# A nanobody against a bacterial transglutaminase-like protein

A cysteine sits on a helix in this binding site, with a histidine, an aspartate and tyrosines on the surrounding strands and loops. The target is a bacterial transglutaminase-like domain-containing protein, and the binder is a nanobody. All structures and effects on binding described here are computed predictions, not measurements.

Target sequence: MKMRGKCVFNYQVNNPTPVSMMLRPRRQGGQAIYKENFDIDPSVHFSEFIDSYGNSCQRATLPMGQVTITAEVEADVVETPQLPNPLPGFVNIEELPDDIMLYILPSRYCQSDLSQIYNLASQIVGNAAPGYQQVEAIRSWVHQNVNYQYGVTNSTTTALDLVNNRTGVCRDFTHLVIALCRSLNIPARMTVGYIDKLEVMDLHAWVEAYLGDQWYTFDSVQENTHGYRIEIGHGRDAADVAMVTQFGNMQLQNMTVETQLLEAENA

Starting nanobody: EVQLVESGGGLVQPGGSLTLSCAASGFTFSSKVMAWYRQAPGKKRELVAYIITGGSTTYMKSVKGRFTISRDNAKNSVYLQMNSLRAEDTAVYYCAAIFSNFILKYWGQGTLVTVSS

This is the structural model for those sequences.
Amino acid sequence: MKMRGKCVFNYQVNNPTPVSMMLRPRRQGGQAIYKENFDIDPSVHFSEFIDSYGNSCQRATLPMGQVTITAEVEADVVETPQLPNPLPGFVNIEELPDDIMLYILPSRYCQSDLSQIYNLASQIVGNAAPGYQQVEAIRSWVHQNVNYQYGVTNSTTTALDLVNNRTGVCRDFTHLVIALCRSLNIPARMTVGYIDKLEVMDLHAWVEAYLGDQWYTFDSVQENTHGYRIEIGHGRDAADVAMVTQFGNMQLQNMTVETQLLEAENA
Amino acid sequence: EVQLVESGGGLVQPGGSLTLSCAASGFTFSSKVMAWYRQAPGKKRELVAYIITGGSTTYMKSVKGRFTISRDNAKNSVYLQMNSLRAEDTAVYYCAAIFSNFILKYWGQGTLVTVSS
């Protein structure tokens, strides 16, 4: 299946403003990108680097005035999830690859070291088989027990806040699943990118959990995890995956996101 | 320049009705979730209702059945019809535009609603 993703950001820049961006899709991990466009209008010099998570990042100083940033990608994608038979199991800590260890530790928005988070995770998983079934129990519980509502959380909202308040958006749902997984020593990370279908189209966040010898996708916003996705990047939580970080006075005036399945339309 | 301008606030007796309006400009209105929030004296600003791009609506429990949010994409406007008003509905009401799941919002200046006998 071929899929297109596009995001456009319109800024009013009040003073020349340094920015760090994570808008070009991650290429480490073998994502099958065959077409890509990245544009800043008016044209400015930008530099690129790979961050500690393997994310493709861009830096520039945006000029005063109206600035438009456009990122567009086309990739070959498969429908998630892609699951083996039997389902992947829990990986003992001593067997985890070195670069995965950070994904079992607490992070800014995922307080996986709090007893309240562990106790809830333990209750949710019950007698589920270690590994995939535990993560799926967590994903399903969050879907059923947290209300998806726009406009009720903010950039400081944590997984613990979500346990207490039971309302949020994809960022918050993802943080809670991650915190619950990590409290049970299951590596989990926040992934952001494009998805083929949302009720209100936007960039999306979901969980990847490390089980067996691979990362598997879990989306607690959905009743069952499904759909076609293009990853932009991942990290421990929202602190690591900001699309645009600004170091100055500028205001986002508009943001649009579009996704399109290209080959399915002909069938 | 994102602008959200509320109007229609005022003094009303318990059981009365008001219609709030919000005129929006400077962004693609039809692609955004639009919301009303309110802030009573000494309280946190709280969500009252929102309407998504497809027209589905969500209300806080205390206003459901009494308030109706609507939008007119041709006029870049969002409305809040408030019926059966109570003293606890007294607040400054704010129009908001929600740009992303990653919690980017813009606010209007607010309009005062006072419910008092």

The nanobody's third binding loop, CDR3, reaches toward the target's C170 and D202. CDR2 lies against the target loops carrying Y150 and V200, while CDR1 hydrogen-bonds to the target strand around N254. Every mutation is in the binder and is made on the best design so far, initially the starting nanobody.

## CDR2 and the target's Y150 and V200 loops

Trial 1. If you make Y50I, predicted binding drops sharply. The binder's Y50 rests against the target's Q149 and Y150. With isoleucine, the complex cannot be placed reliably, so there are no new contacts to interpret. A short, branched side chain may be unable to cover the surface that the tyrosine reaches.

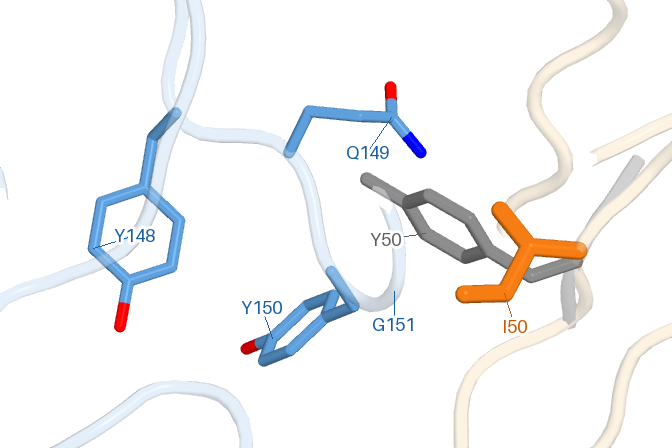
Y50I beside target residues Y148 to G151, with the old side chain gray, the new one orange and the target's residues blue. In every panel, a dashed line is a polar contact in that particular model; the discussion ignores those that don't recur across predictions.

Trial 2. The mutation modeled here is T53R, and it appears to impair binding. The threonine only grazes the target's E199 and V200, and arginine finds no lasting partner despite the nearby negative charge. Among other shifts, the binder's T28 and K32 lose side-chain hydrogen bonds to the target's N254, so the cost may arise across the interface.

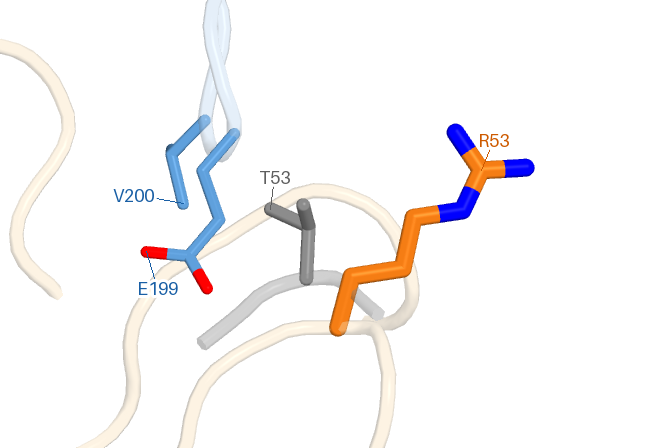
T53R with the target's E199 and V200.

## CDR3 around the target's D202

Trial 3. Predicted affinity after N101V stands above that of the starting design. The asparagine hydrogen-bonds to the target's Y148 and D202 and lies against V169 and C170. Valine gives up the side-chain hydrogen bonds, keeps the backbone bond to D202, and nestles against the target's Y150 and V169.

A small nonpolar group plausibly suits these aromatic and aliphatic neighbors better than an amide, which is costly to strip of water. Other changes may contribute: the binder's Y50 gains a hydrogen bond to the backbone of the target's Y150, and the binder's F102 meets the target's C170. N101V is carried forward.

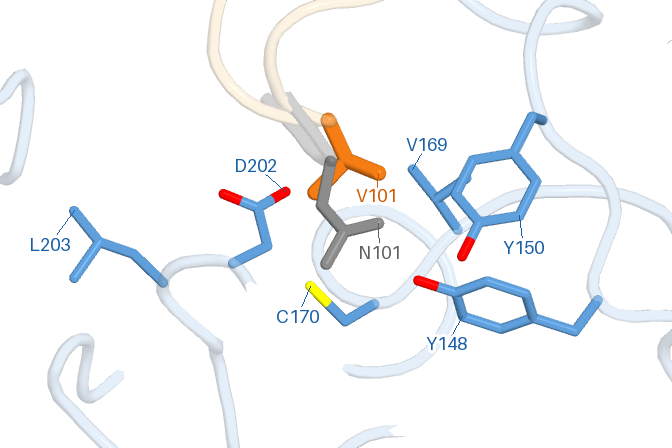
N101V among the target's Y148, Y150, V169, C170 and D202.

Trial 4. S100D, compared with the best design so far, is predicted to reduce affinity greatly. The serine hydrogen-bonds to the target's D202 and touches M255, whereas aspartate keeps only the M255 contact. Replacing a hydrogen-bond donor with a negative charge beside D202 probably adds repulsion to the loss of the bond.

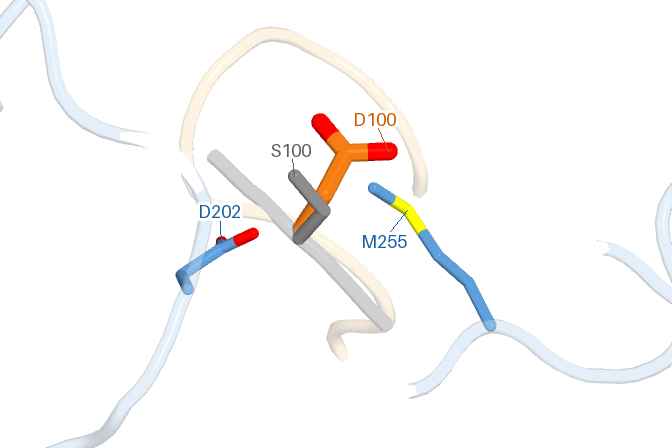
S100D with the target's D202 and M255.

Trial 5. If you make S100M instead, computed binding again falls steeply. Methionine also touches the target's M255 without bonding to D202, and the binder's F102 loses contact with the target's H204. Since methionine is neutral, repulsion cannot explain both results. The missing hydroxyl is a likelier common cause.

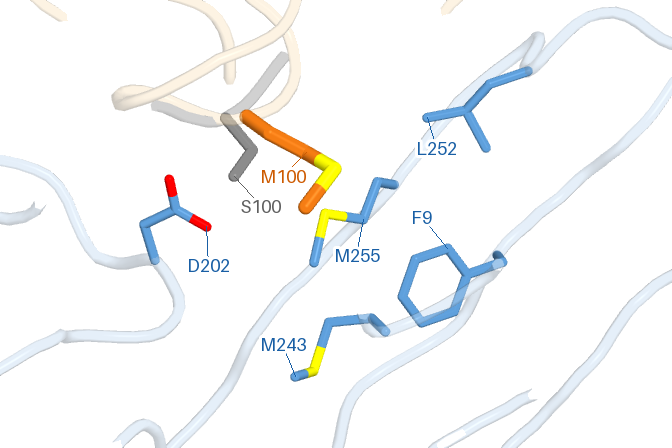
S100M with the target's F9, D202, M243, L252 and M255.

## The flanks, near the target's N254 and E199

Trial 6. F27R, modeled next in CDR1, appears to weaken binding. The phenylalanine only brushes the target's Q253 and N254, while arginine lies against the target's Q66 and hydrogen-bonds to it. Meanwhile, the binder's T28 and K32 lose their hydrogen bonds to N254. The new bond seems a poor trade for that hold on the strand.

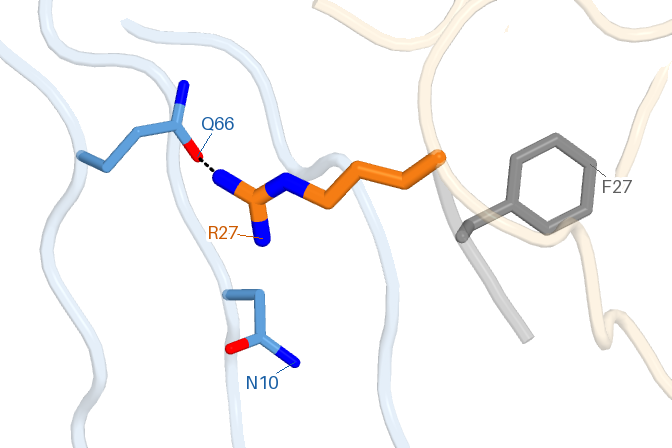
F27R near the target's N10 and Q66, with the old binder laid onto the new pose.

Trial 7. Expected affinity after T53M stands below that of the best design so far. Of threonine's faint contacts with the target's E199 and V200, methionine retains only the first. The binder's T28 loses its backbone bond to the target's N254, and the binder's F99 leaves the target's L252. As with arginine, a long side chain here may disturb how the nanobody sits.

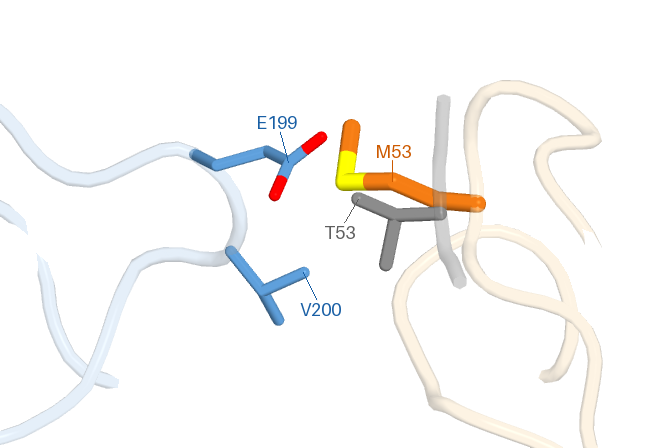
T53M with the target's E199 and V200.

## CDR3 from the strand to the cysteine pocket

Trial 8. F99V is predicted to reduce affinity relative to the best design so far. The phenylalanine spreads across the target's L252, Q253 and N254, whereas valine touches M255 instead. The binder's Y106 gains a bond to the backbone of Q253, but its T28 loses the backbone bond to N254. A broad ring probably covers this strand better than a small branched group.

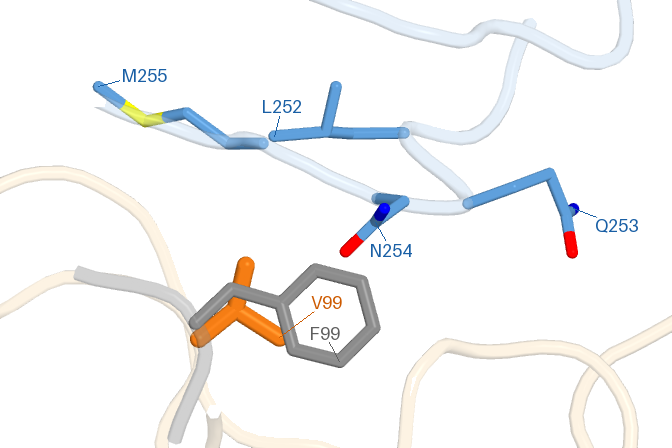
F99V along target residues L252 to M255.

Trial 9. If you make L104E, predicted binding goes up. In the best design so far, the leucine has no consistent contact with the target, while glutamate hydrogen-bonds to the target's S155. The binder's Y106 also shifts its packing from the target's L252 to Q251. The gain plausibly comes from replacing an idle hydrophobic group with a polar one that has a partner. L104E is carried forward alongside N101V.

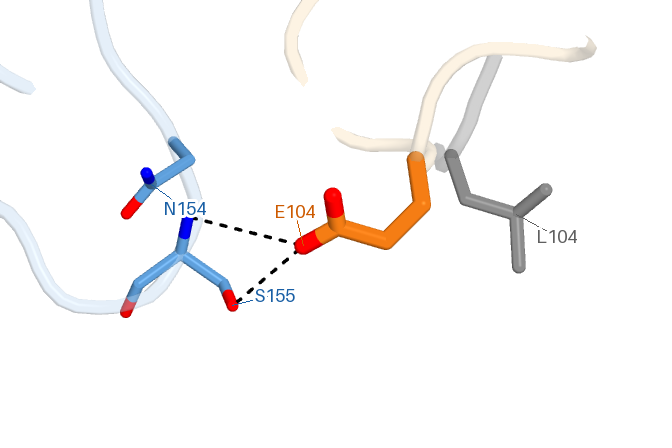
L104E with the target's N154 and S155.

Trial 10. The mutation modeled here is F102G, and it appears to impair binding severely. The ring fills a pocket lined by the target's C170, V192, L203, H204 and A205. Glycine leaves it empty, and the binder's V101 also loses its packing against the target's Y150 and V169. This suggests that F102 both buries nonpolar surface and steadies the loop.

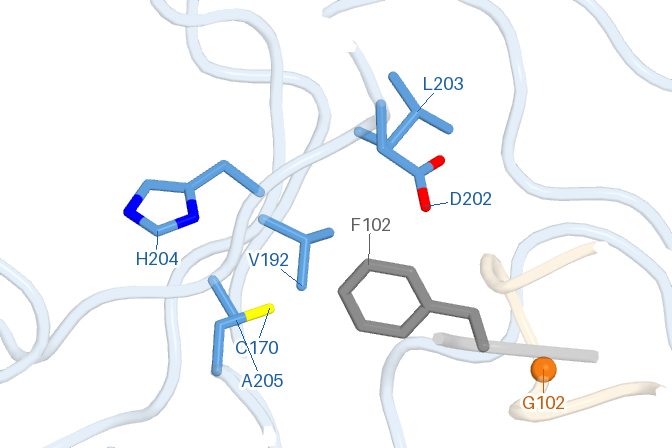
F102G among the target's C170, V192, L203, H204 and A205.

Trial 11. Computed affinity after S100A stands far below that of the best design so far. Alanine keeps the contact with the target's M255, and the only interaction lost is the hydrogen bond to the target's D202. Alanine adds neither bulk nor charge, so this is the clearest evidence that the serine hydroxyl itself matters.

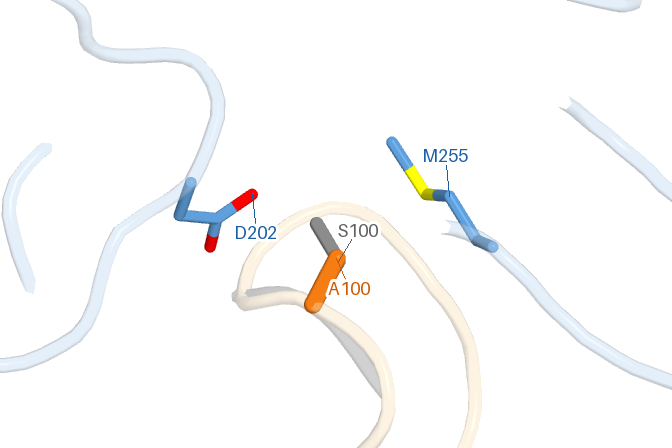
S100A with the target's D202 and M255.

## The edge of CDR2

Trial 12. T58Y, compared with the best design so far, is predicted to leave affinity about the same. The threonine skims the target's Q149, and tyrosine settles on no target residue. A larger side chain seems to offer little where it finds no surface to cover, and the mutation is not kept.

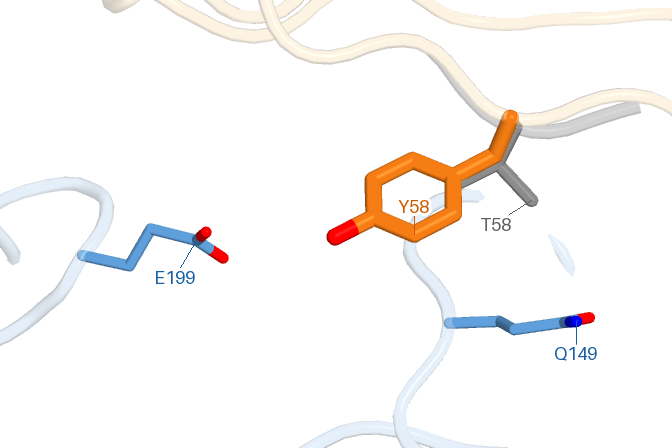
T58Y with the target's Q149 and E199.

Trial 13. If you make T53P, modeled binding stays roughly put. Proline turns threonine's glancing contact with the target's V200 into firmer packing, with no contacts lost elsewhere. Taken with arginine and methionine, this suggests that the position tolerates compact residues better than long ones. Threonine stays.

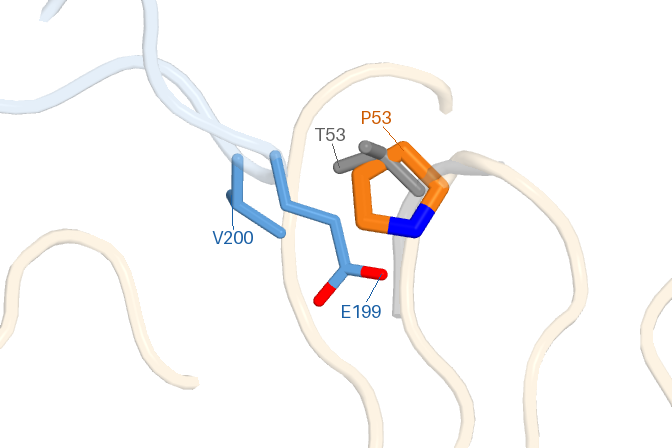
T53P with the target's E199 and V200.

Trial 14. S56R, as modeled, appears to leave binding essentially unaffected. Serine scarcely reaches the target's E199, while arginine forms a salt bridge with it. At the edge of an interface, water competes for both charges and a flexible side chain must give up motion, which may cancel the attraction. The mutation is not kept.

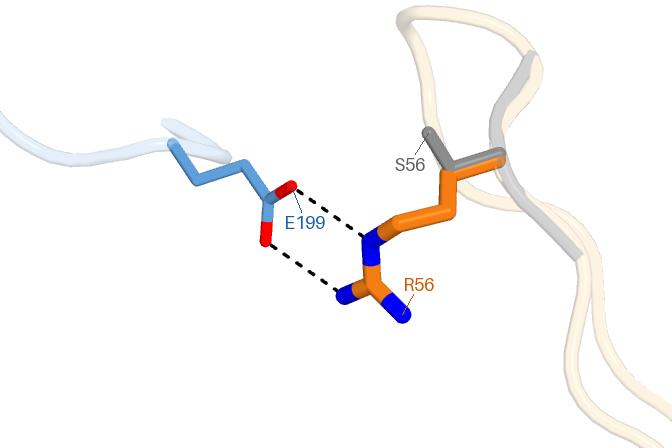
S56R with the target's E199.

## Surfaces around the target's M255 and Y150

Trial 15. Predicted affinity after I103W stands about level with that of the best design so far. Isoleucine rests on the target's L252 and M255, and tryptophan extends that contact to F9, M243 and V244. The binder's Y106 loses its contact with the target's Q251, which might offset the extra hydrophobic packing. Isoleucine stays.

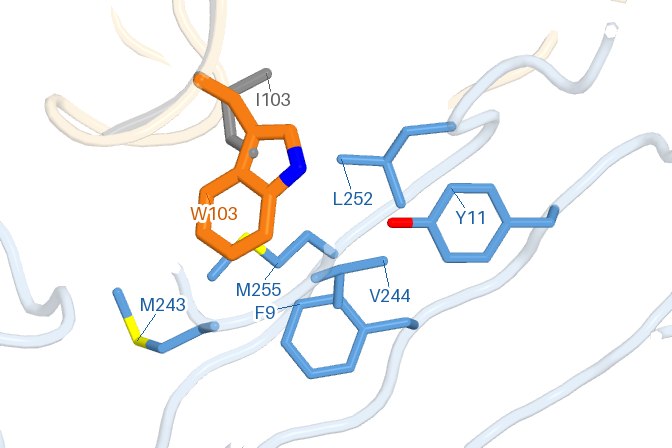
I103W among the target's F9, M243, V244, L252 and M255.

Trial 16. Y50F is predicted to reduce affinity relative to the best design so far. Phenylalanine still lies against the target's Q149 and Y150, but it cannot make the hydrogen bond to the target's Y150 backbone that appeared with N101V. No other contact changes, so the hydroxyl is the likely difference. The larger drop with Y50I, though on an earlier design, suggests that the ring matters too.

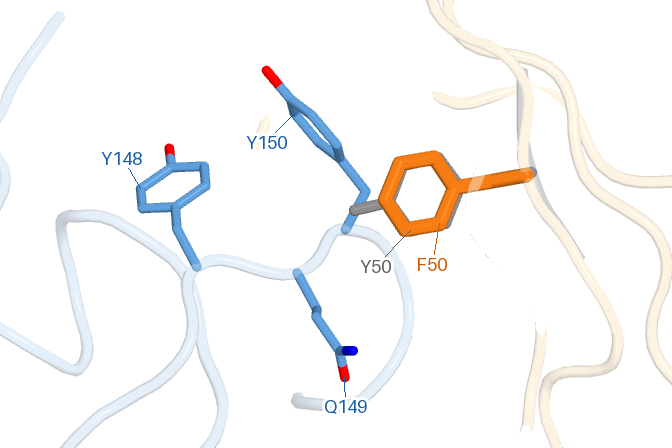
Y50F with the target's Y148, Q149 and Y150.

Trial 17. If you make I103Y, expected binding hardly moves. Tyrosine keeps isoleucine's contacts with the target's L252 and M255 and adds F9, while the binder's Y106 again leaves the target's Q251. This nonpolar patch seems to accept aromatic rings without rewarding them, and the mutation is not kept.

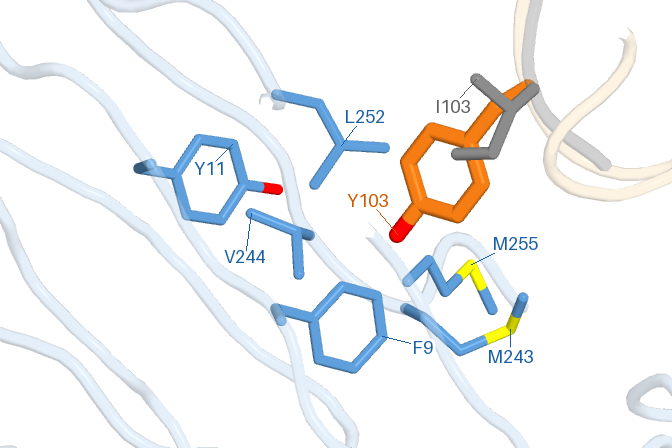
I103Y among the target's F9, M243, V244, L252 and M255.

## The whole interface

The best design overall is N101V/L104E. It is predicted to bind far better than the starting nanobody, and its interface is modeled with confidence.

Final nanobody: EVQLVESGGGLVQPGGSLTLSCAASGFTFSSKVMAWYRQAPGKKRELVAYIITGGSTTYMKSVKGRFTISRDNAKNSVYLQMNSLRAEDTAVYYCAAIFSVFIEKYWGQGTLVTVSS

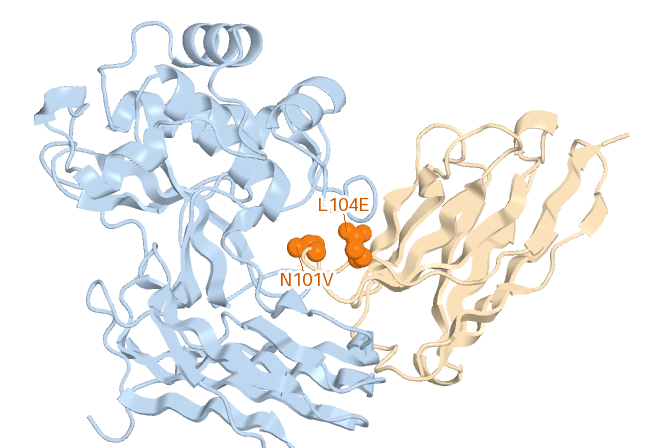
The final complex, with the target pale blue, the binder pale orange and the side chains changed by N101V/L104E as orange spheres.

The predictions favor a binder anchored through CDR3. They call for serine at position 100 to hydrogen-bond with the target's D202, a small nonpolar side chain at 101 against the target's Y150 and V169, and phenylalanine at 102 in the pocket beside the target's C170. Around this core, they favor a broad ring at 99, a polar partner such as glutamate at 104 for the target's S155, and tyrosine, hydroxyl included, at 50.

Extra bulk at binder positions 58 and 103 and a salt bridge from 56 bring no clear predicted gain. The changes to avoid are those that remove the hydroxyl at 100 or 50, shrink the rings at 50, 99 or 102, or loosen CDR1's hydrogen bonds to the target's N254, as arginine at 27 and long side chains at 53 appear to do.